# Shaping a minibinder against an Aureispira DUF4377 protein

A tyrosine, flanked by other aromatic residues in a loop, lies in the middle of this site on a DUF4377 domain-containing protein from an unclassified Aureispira. Facing it is a helical binder of 72 residues. Every structure and binding effect described here is computed, not measured.

Target sequence: MKKVDVLIFMLLSMAVFSCKKGEATTANFRVNSYTVDCVGVGPQKCLLVQEGDLIGTNDWEYFYYGIKGFDYEEGYIYNLNVKQTAIANPLQDASSVEYELIELLSKE

Starting binder: NEEEELIAEFAEEMRATAKNTPFTLIDAMQYFQQYMKRNGIKPSPKEQQRMERQAYQAFKEYFKKYKFRPVQ

Backbone model:
Amino acid sequence: MKKVDVLIFMLLSMAVFSCKKGEATTANFRVNSYTVDCVGVGPQKCLLVQEGDLIGTNDWEYFYYGIKGFDYEEGYIYNLNVKQTAIANPLQDASSVEYELIELLSKE
Amino acid sequence: NEEEELIAEFAEEMRATAKNTPFTLIDAMQYFQQYMKRNGIKPSPKEQQRMERQAYQAFKEYFKKYKFRPVQ
């Protein structure tokens, strides 16, 4: 993969594509049945999630954020519909996007 | 070492990217995980947490130096 292609991919992965203040999008999330130990500002737990084309694969990504309204319980694989709202002036130790549970699609 | 070089490469790419979009330190951590996985880097749990601490401090310095801003 060329360095330019890597940078474009990174932008897609890093940029929360709702980019503008107050704009919201929805997407389906799949959440793994266990969390992993990770370090953000300090030691924490990270959810393991799948979005988009990852859903249904064996490929899971660390998710350092919370999902508002989501009461996570280990032992279940979740499918969620999640609202994502860009935060105009986010705190640097917090997400640039607010994630909010719209609907619990399944809890398996 | 290789870990320091990896973190520095990522931080430089992050700096170039963040000039044009809202981007936080925690966003950088999430992307760094994806960056490692994409490059086939699978550290042990202990190595993972050490790298995360190093990366967070490096990103903090980059954000301070370059004053990341919302999309213009």

Each variant is built on the current lead, the best design so far, and compared with it.

## 1. F23M/T24H/Q34K/Q48V

Does F23M/T24H/Q34K/Q48V gain or lose affinity relative to the starting binder? It loses a great deal of predicted affinity, and no reliable pose emerges.

The original F23, Q34 and Q48 touch target M14, E61 and Y62, respectively. T24 nestles against the target's P90–S96 loop and hydrogen-bonds to the A94 backbone. A bulkier histidine may not fit there, but four simultaneous changes leave the cause open.

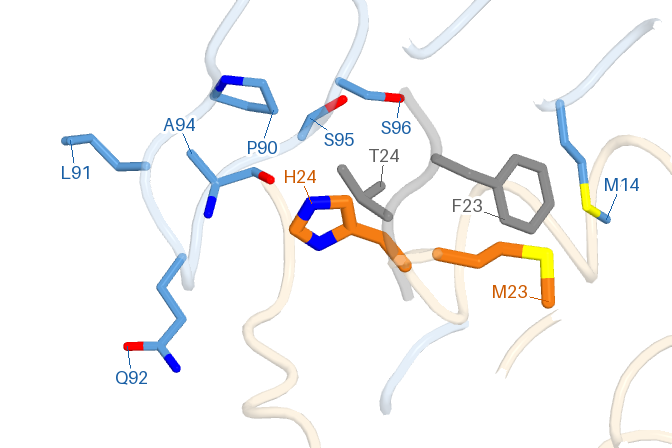
T24H and F23M near target M14, P90, Q92, A94 and S96, with old side chains gray, new ones orange and target residues blue. These views use one predicted model apiece and draw its polar contacts as dashes; the description keeps to bonds found in a majority of the models.

## 2. P22L/K37Y

Can P22L/K37Y be regarded as beneficial? No, it is predicted to be detrimental, and the binder's placement becomes uncertain.

P22 only grazes target S96, whereas K37 forms a salt bridge with target E61. Tyrosine cannot supply that positive charge, a plausible cost, though replacing proline may also loosen the binder's loop.

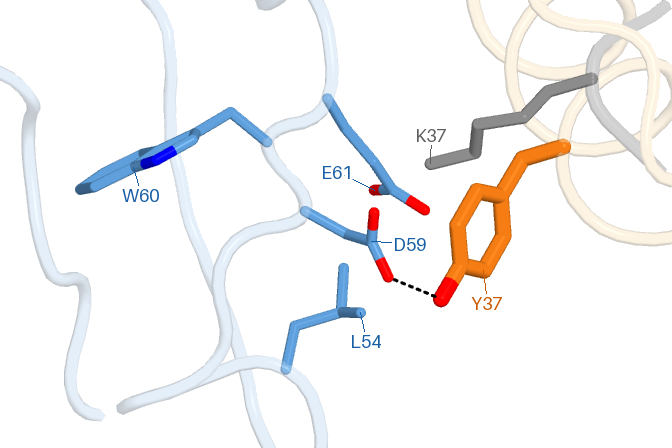
K37Y beside target L54, D59, W60 and E61.

## 3. I26L/Y31L

What does I26L/Y31L do to the interaction? It tightens the modelled interaction, and this variant becomes the current lead.

L26 keeps isoleucine's contacts with target G40, Y65, D93 and A94 and adds Y64. L31 gives up tyrosine's contact with target S13 and merely brushes F9. Nearby, binder D27 gains a hydrogen bond to the target's S96 backbone. The two leucines may let the helix settle better, although their contributions cannot be separated.

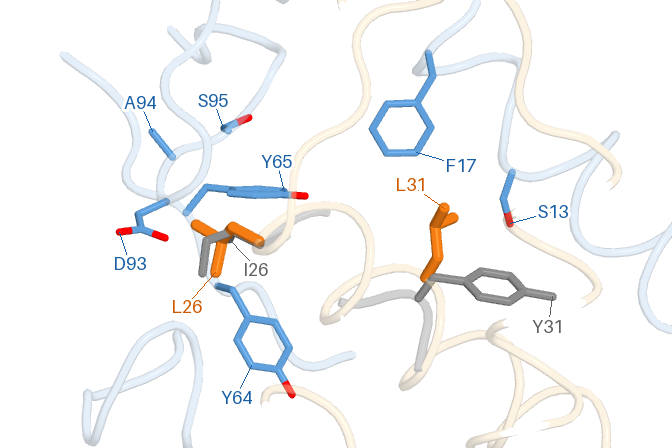
I26L and Y31L among target S13, F17, Y64, Y65 and A94.

## 4. M14V/Q48V/Q49H/V71Y

Does M14V/Q48V/Q49H/V71Y give better affinity than the current lead has? No, predicted affinity is poorer.

V48 hardly reaches target Y62, against which glutamine rested, and H49 keeps target V39 but loses D37. Y71 trades valine's contact with target K21 for glancing ones around V41 and D93. Binder position 14 has no lasting contact either way. Thinner packing along the third helix may contribute.

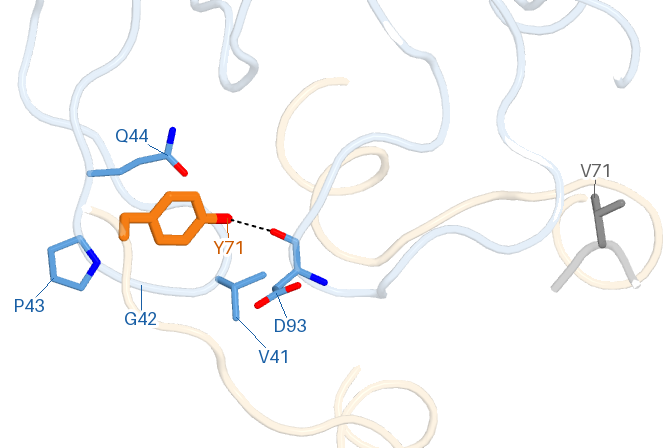
V71Y near target V41, G42, P43 and D93, with the old binder laid onto the new pose.

## 5. Q30E/L31M

Does Q30E/L31M gain or lose affinity? In the prediction, it loses affinity.

Q30 hydrogen-bonds to the backbone of target Y62 and Y64. E30 still lies against target Y64 and Y65, and hydrogen-bonds to Y65, but both backbone bonds disappear. Glutamine's amide can donate hydrogen bonds and a carboxylate cannot, which may explain the loss. Meanwhile, M31 picks up target M14.

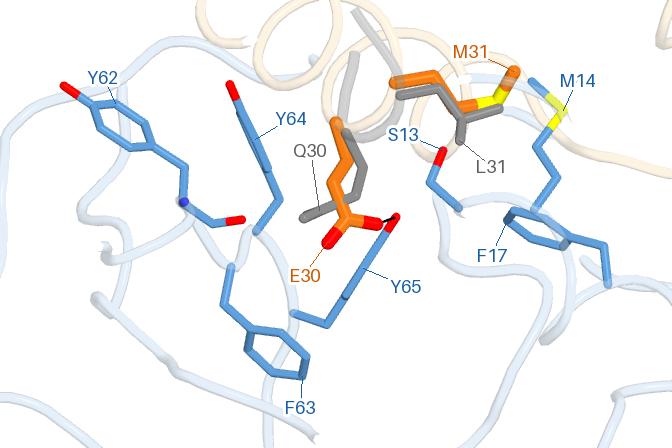
Q30E and L31M with target M14, F17, Y62, Y64 and Y65.

## 6. Q48R

Can Q48R be considered helpful for engaging the target? Yes, it is computed to be beneficial, and it joins the current lead.

Arginine preserves glutamine's packing against target Y62 and adds a hydrogen bond to it. A long side chain with a flat, charged tip suits a tyrosine, and that pairing probably helps, even as binder K37 loses contacts with target D59 and W60.

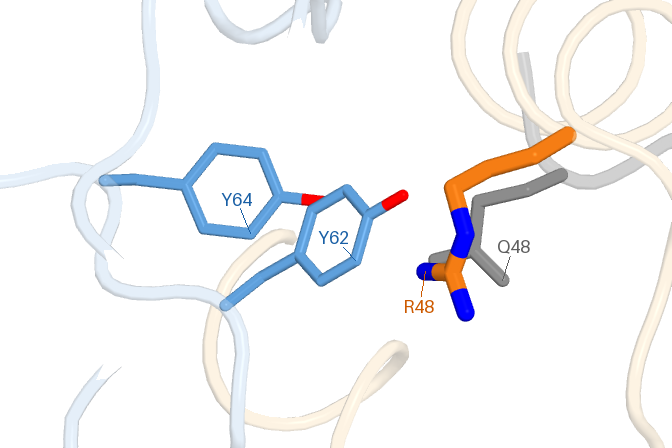
Q48R beside target Y62 and Y64.

## 7. A11L/P70G

What does A11L/P70G do to binding? It tightens the predicted interaction, so both changes are carried forward.

Neither position touches the target consistently, before or after, so contacts do not explain the gain. An effect on the binder's own packing or tail flexibility is possible.

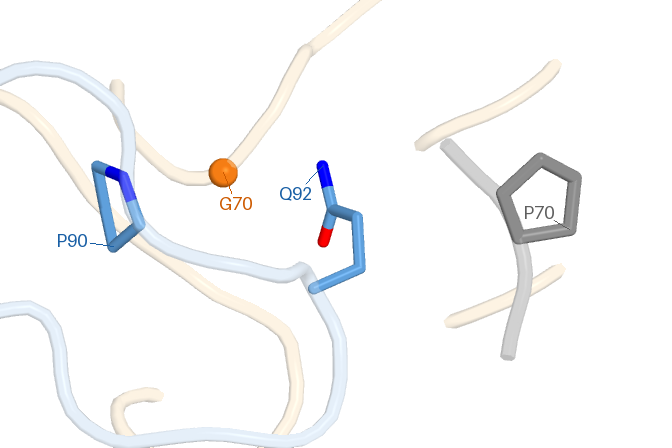
P70G near target P90 and Q92, with the old binder laid onto the new pose.

## 8. Q30W

Does Q30W improve on the current lead's affinity? No, its computed affinity is poorer.

Tryptophan retains contact with target Y65 but loses the packing on Y64 and the bonds to the Y62 and Y64 backbone. Because this change stands alone, it is good evidence that position 30 favors a well-placed amide over a large ring, despite its aromatic surroundings.

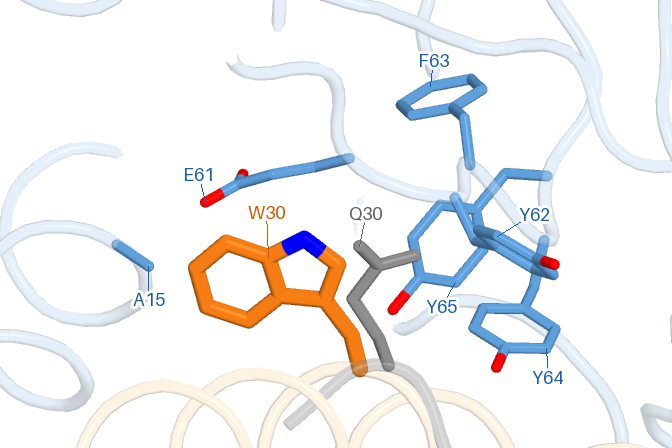
Q30W beside target Y62, F63, Y64 and Y65.

## 9. P22V/R53Q

Does P22V/R53Q gain or lose affinity? It is expected to lose affinity.

V22 rests on target P90, where proline only skimmed S96, and Q53 touches target V39 as arginine did. These contacts offer no clear explanation. Elsewhere, the binder's tail gains contacts while binder E52 slips off target C38.

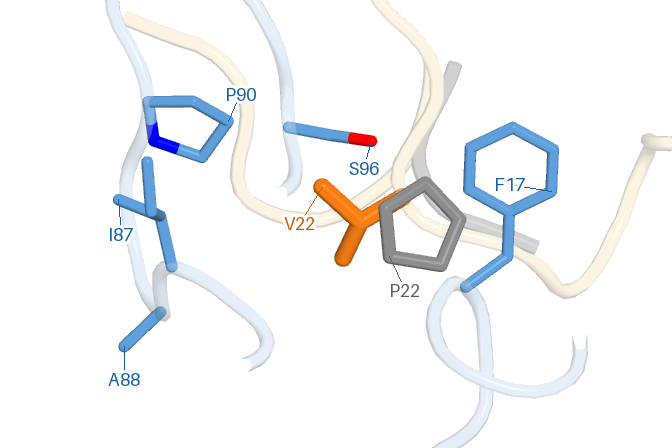
P22V near target F17, A88, P90 and S96.

## 10. A16V/Q33A

Can A16V/Q33A be regarded as beneficial? Yes, the prediction favors it, and it becomes the current lead.

Q33 touches target E61, Y62 and Y64 and hydrogen-bonds to the Y62 backbone; alanine keeps only Y64. Binder position 16 makes no steady contact with either side chain, while binder M29 gains target G40. Fewer contacts thus accompany a better result, perhaps because alanine relieves crowding or steadies the helix.

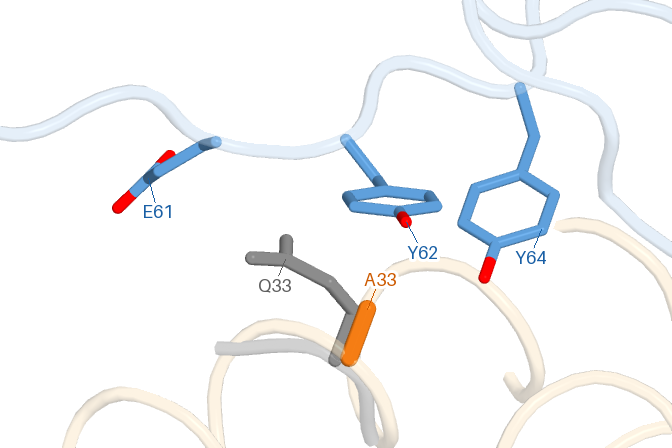
Q33A facing target E61, Y62 and Y64.

## 11. E52R/F63L

What does E52R/F63L do to the interaction? It loosens the modelled interaction severely, leaving no dependable pose.

E52 touches target C38, V39 and Y64, hydrogen-bonding to both the V39 backbone and Y64. Binder F63 only brushes target Q92. The likelier culprit is arginine, which is longer, oppositely charged and unable to accept those bonds, though F63 could support the binder's fold.

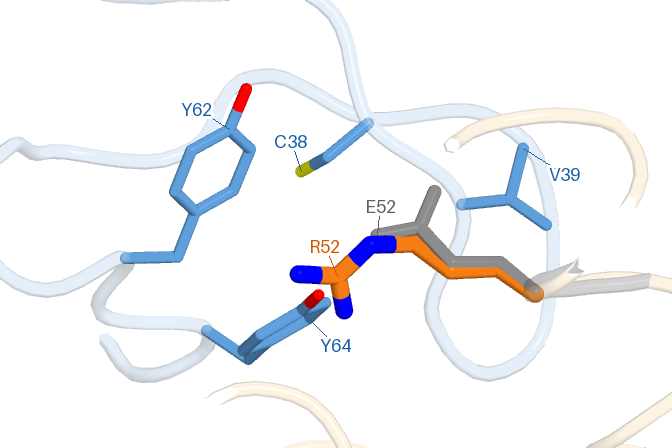
E52R near target C38, V39 and Y64, with the variant laid onto the earlier design's pose.

## 12. M29I/E52W

Does M29I/E52W offer better affinity than the current lead? No, predicted affinity is far poorer, and no convincing complex forms.

M29 lies against target G40 and Y64, and branched isoleucine may fit there less easily. Tryptophan removes the carboxylate linking target V39 and Y64. Two severe losses now implicate E52, although neither isolates it.

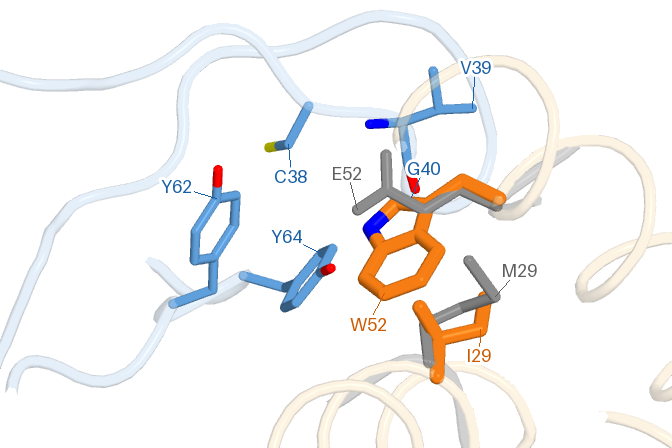
E52W and M29I near target V39, G40 and Y64, with the variant laid onto the earlier design's pose.

## 13. M14L/R48Q/R53L/Y66N

Does M14L/R48Q/R53L/Y66N gain or lose affinity? Its computed affinity falls sharply.

Q48 still touches target Y62, L53 still touches target V39, and binder positions 14 and 66 remain without steady contacts. Elsewhere, binder Q30 and Y56 lose hydrogen bonds to target Y62 and D93. Undoing the favorable Q48R probably contributes, but the contacts hardly account for so large a drop.

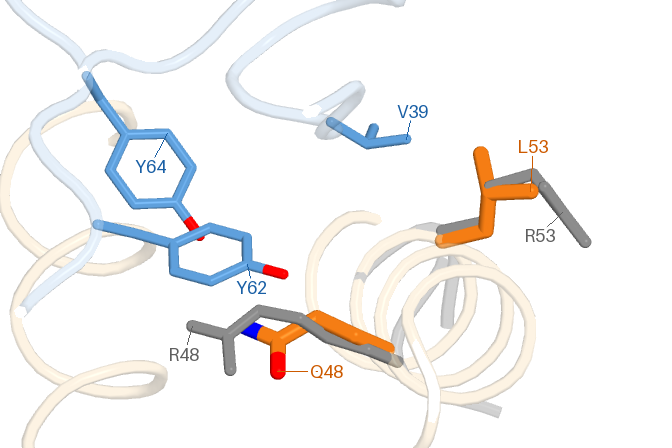
R48Q and R53L beside target V39, Y62 and Y64, with the old binder laid onto the new pose.

## 14. K37R/Y56L

Can K37R/Y56L be called beneficial? No, it is predicted to be inconsequential, and the current lead stands.

In a shifted pose, R37 forms a salt bridge with target E61 and reaches L54, whereas lysine in the lead simply rests against D59 and E61. L56 keeps target V41 but loses tyrosine's hydrogen bond to D93. Gain and loss may cancel, or both may be small.

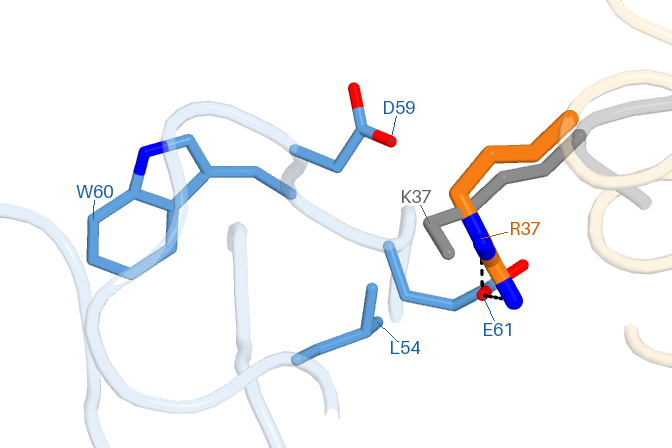
K37R near target L54, D59 and E61, with the old binder laid onto the new pose.

## 15. D27V/K37E

What does D27V/K37E do to binding? It greatly loosens the predicted interaction, and the binder finds no trustworthy placement.

D27 hydrogen-bonds to target Y65 and to both the side chain and backbone of S96, which valine's side chain cannot do. E37 puts a negative charge where lysine meets the acidic target residues D59 and E61. Either change could be costly.

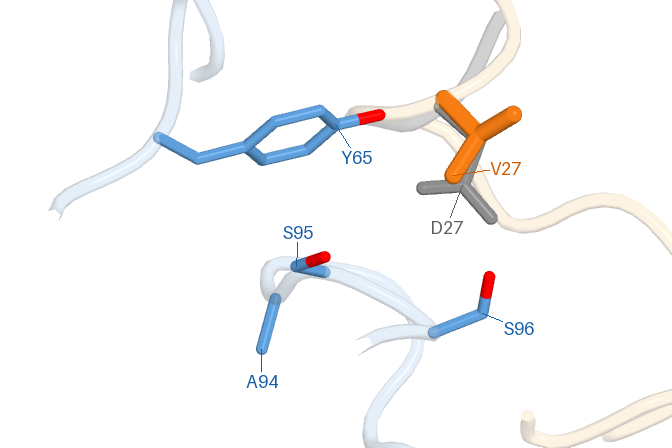
D27V near target Y65, A94 and S96, with the variant laid onto the earlier design's pose.

## 16. L26S/Q30F

Does L26S/Q30F give better affinity than the current lead has? No, modelled affinity is much poorer.

S26 makes backbone hydrogen bonds to target Y65 and Q92, but of leucine's packing against G40, Y64, Y65 and A94, only A94 remains. F30 touches target Y62, Y64 and Y65 yet forfeits glutamine's backbone bonds. Lost hydrophobic bulk and a lost amide probably both matter.

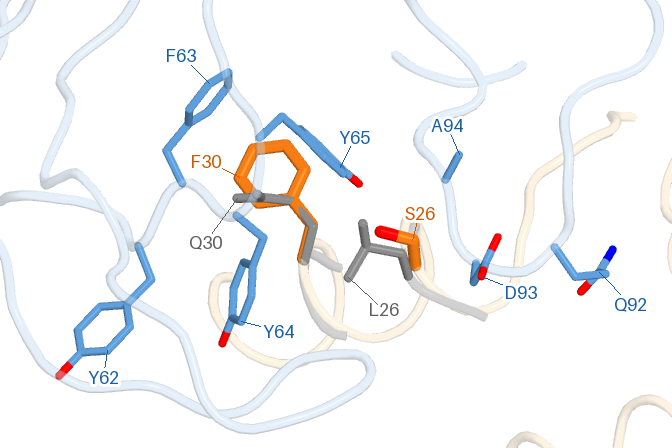
L26S and Q30F among target Y62, Y64, Y65, Q92 and A94, with the old binder laid onto the new pose.

## 17. L6I/Y56L

Does L6I/Y56L gain or lose affinity? Neither; predicted affinity is about the same, and the changes are not kept.

Binder position 6 makes no steady contact with either side chain. The pose shifts, and L56 again holds target V41 without bonding to D93. Two even results suggest that this hydrogen bond is dispensable.

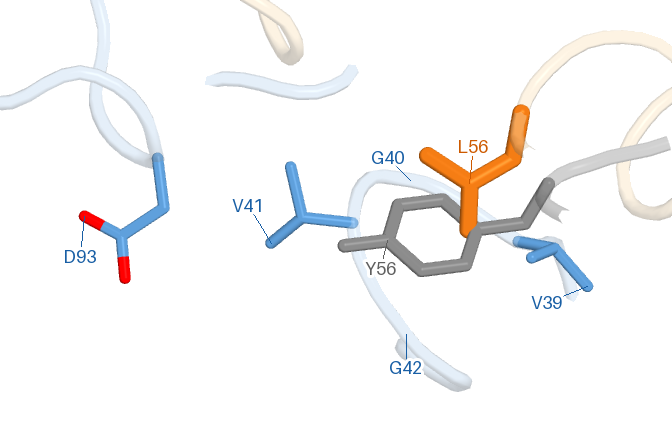
Y56L beside target V39, V41 and D93.

## 18. T17I/T21Q/Q34K/K37R

Can T17I/T21Q/Q34K/K37R be regarded as beneficial? Yes, it is predicted to help, and all four changes are kept.

Neither threonine has a steady contact in the lead, but I17 now touches target S13, and Q21 rests on target F17 and hydrogen-bonds to its backbone. Where Q34 only grazed target E61, K34 forms a salt bridge with it and touches target V16. R37 also pairs with E61 and reaches L54. Better charge matching and wider coverage plausibly share the credit.

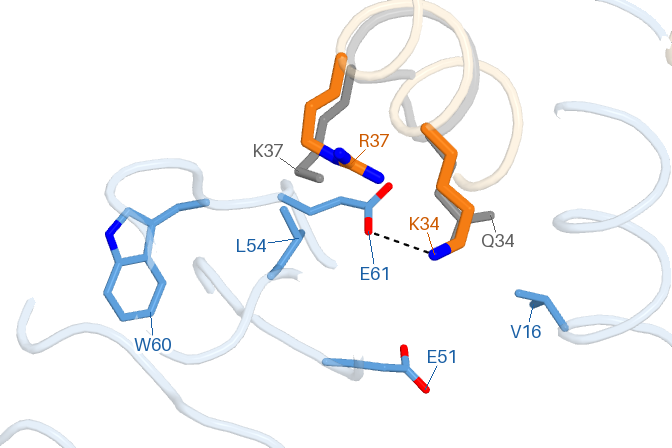
K37R and Q34K around target V16, L54 and E61, with the old binder laid onto the new pose.

## What this target wants

That last variant is the best overall, with a confidently modelled interface and far better predicted binding than the start.

Final binder: NEEEELIAEFLEEMRVIAKNQPFTLLDAMQLFAKYMRRNGIKPSPKERQRMERQAYQAFKEYFKKYKFRGVQ

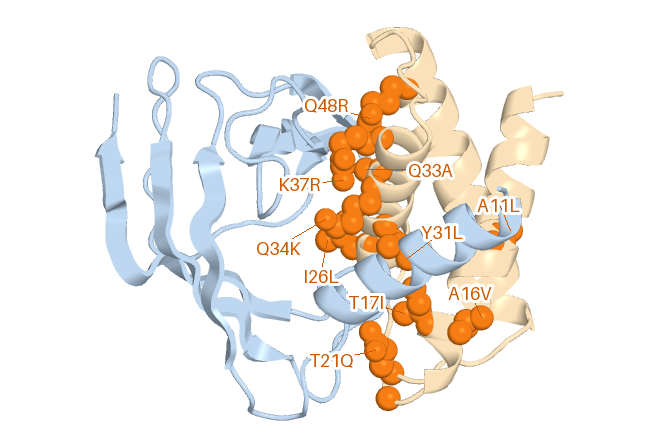
The final complex, with the target pale blue, the binder pale orange and side chains that differ from the start as orange spheres.

The predictions favor precise polar partners around the target's tyrosines. Binder Q30 supplies an amide to the Y62 and Y64 backbone, E52 a carboxylate between V39 and Y64, and D27 another between Y65 and S96. Binder T24 anchors the neighboring target loop at A94.

Around these, the favored binder has leucine at 26, small alanine at 33, arginine at 48 against target Y62, and positive side chains at 34 and 37 facing target E61. I17 and Q21 extend its reach onto the target's helix, while position 56 accepts tyrosine or leucine against target V41.

The predictions discourage rings or an acid at 30, replacing the carboxylates at 27 and 52, shrinking 26, and removing the positive charge at 37. Only Q48R and Q30W are tested alone, so the other preferences remain inferences from combined changes.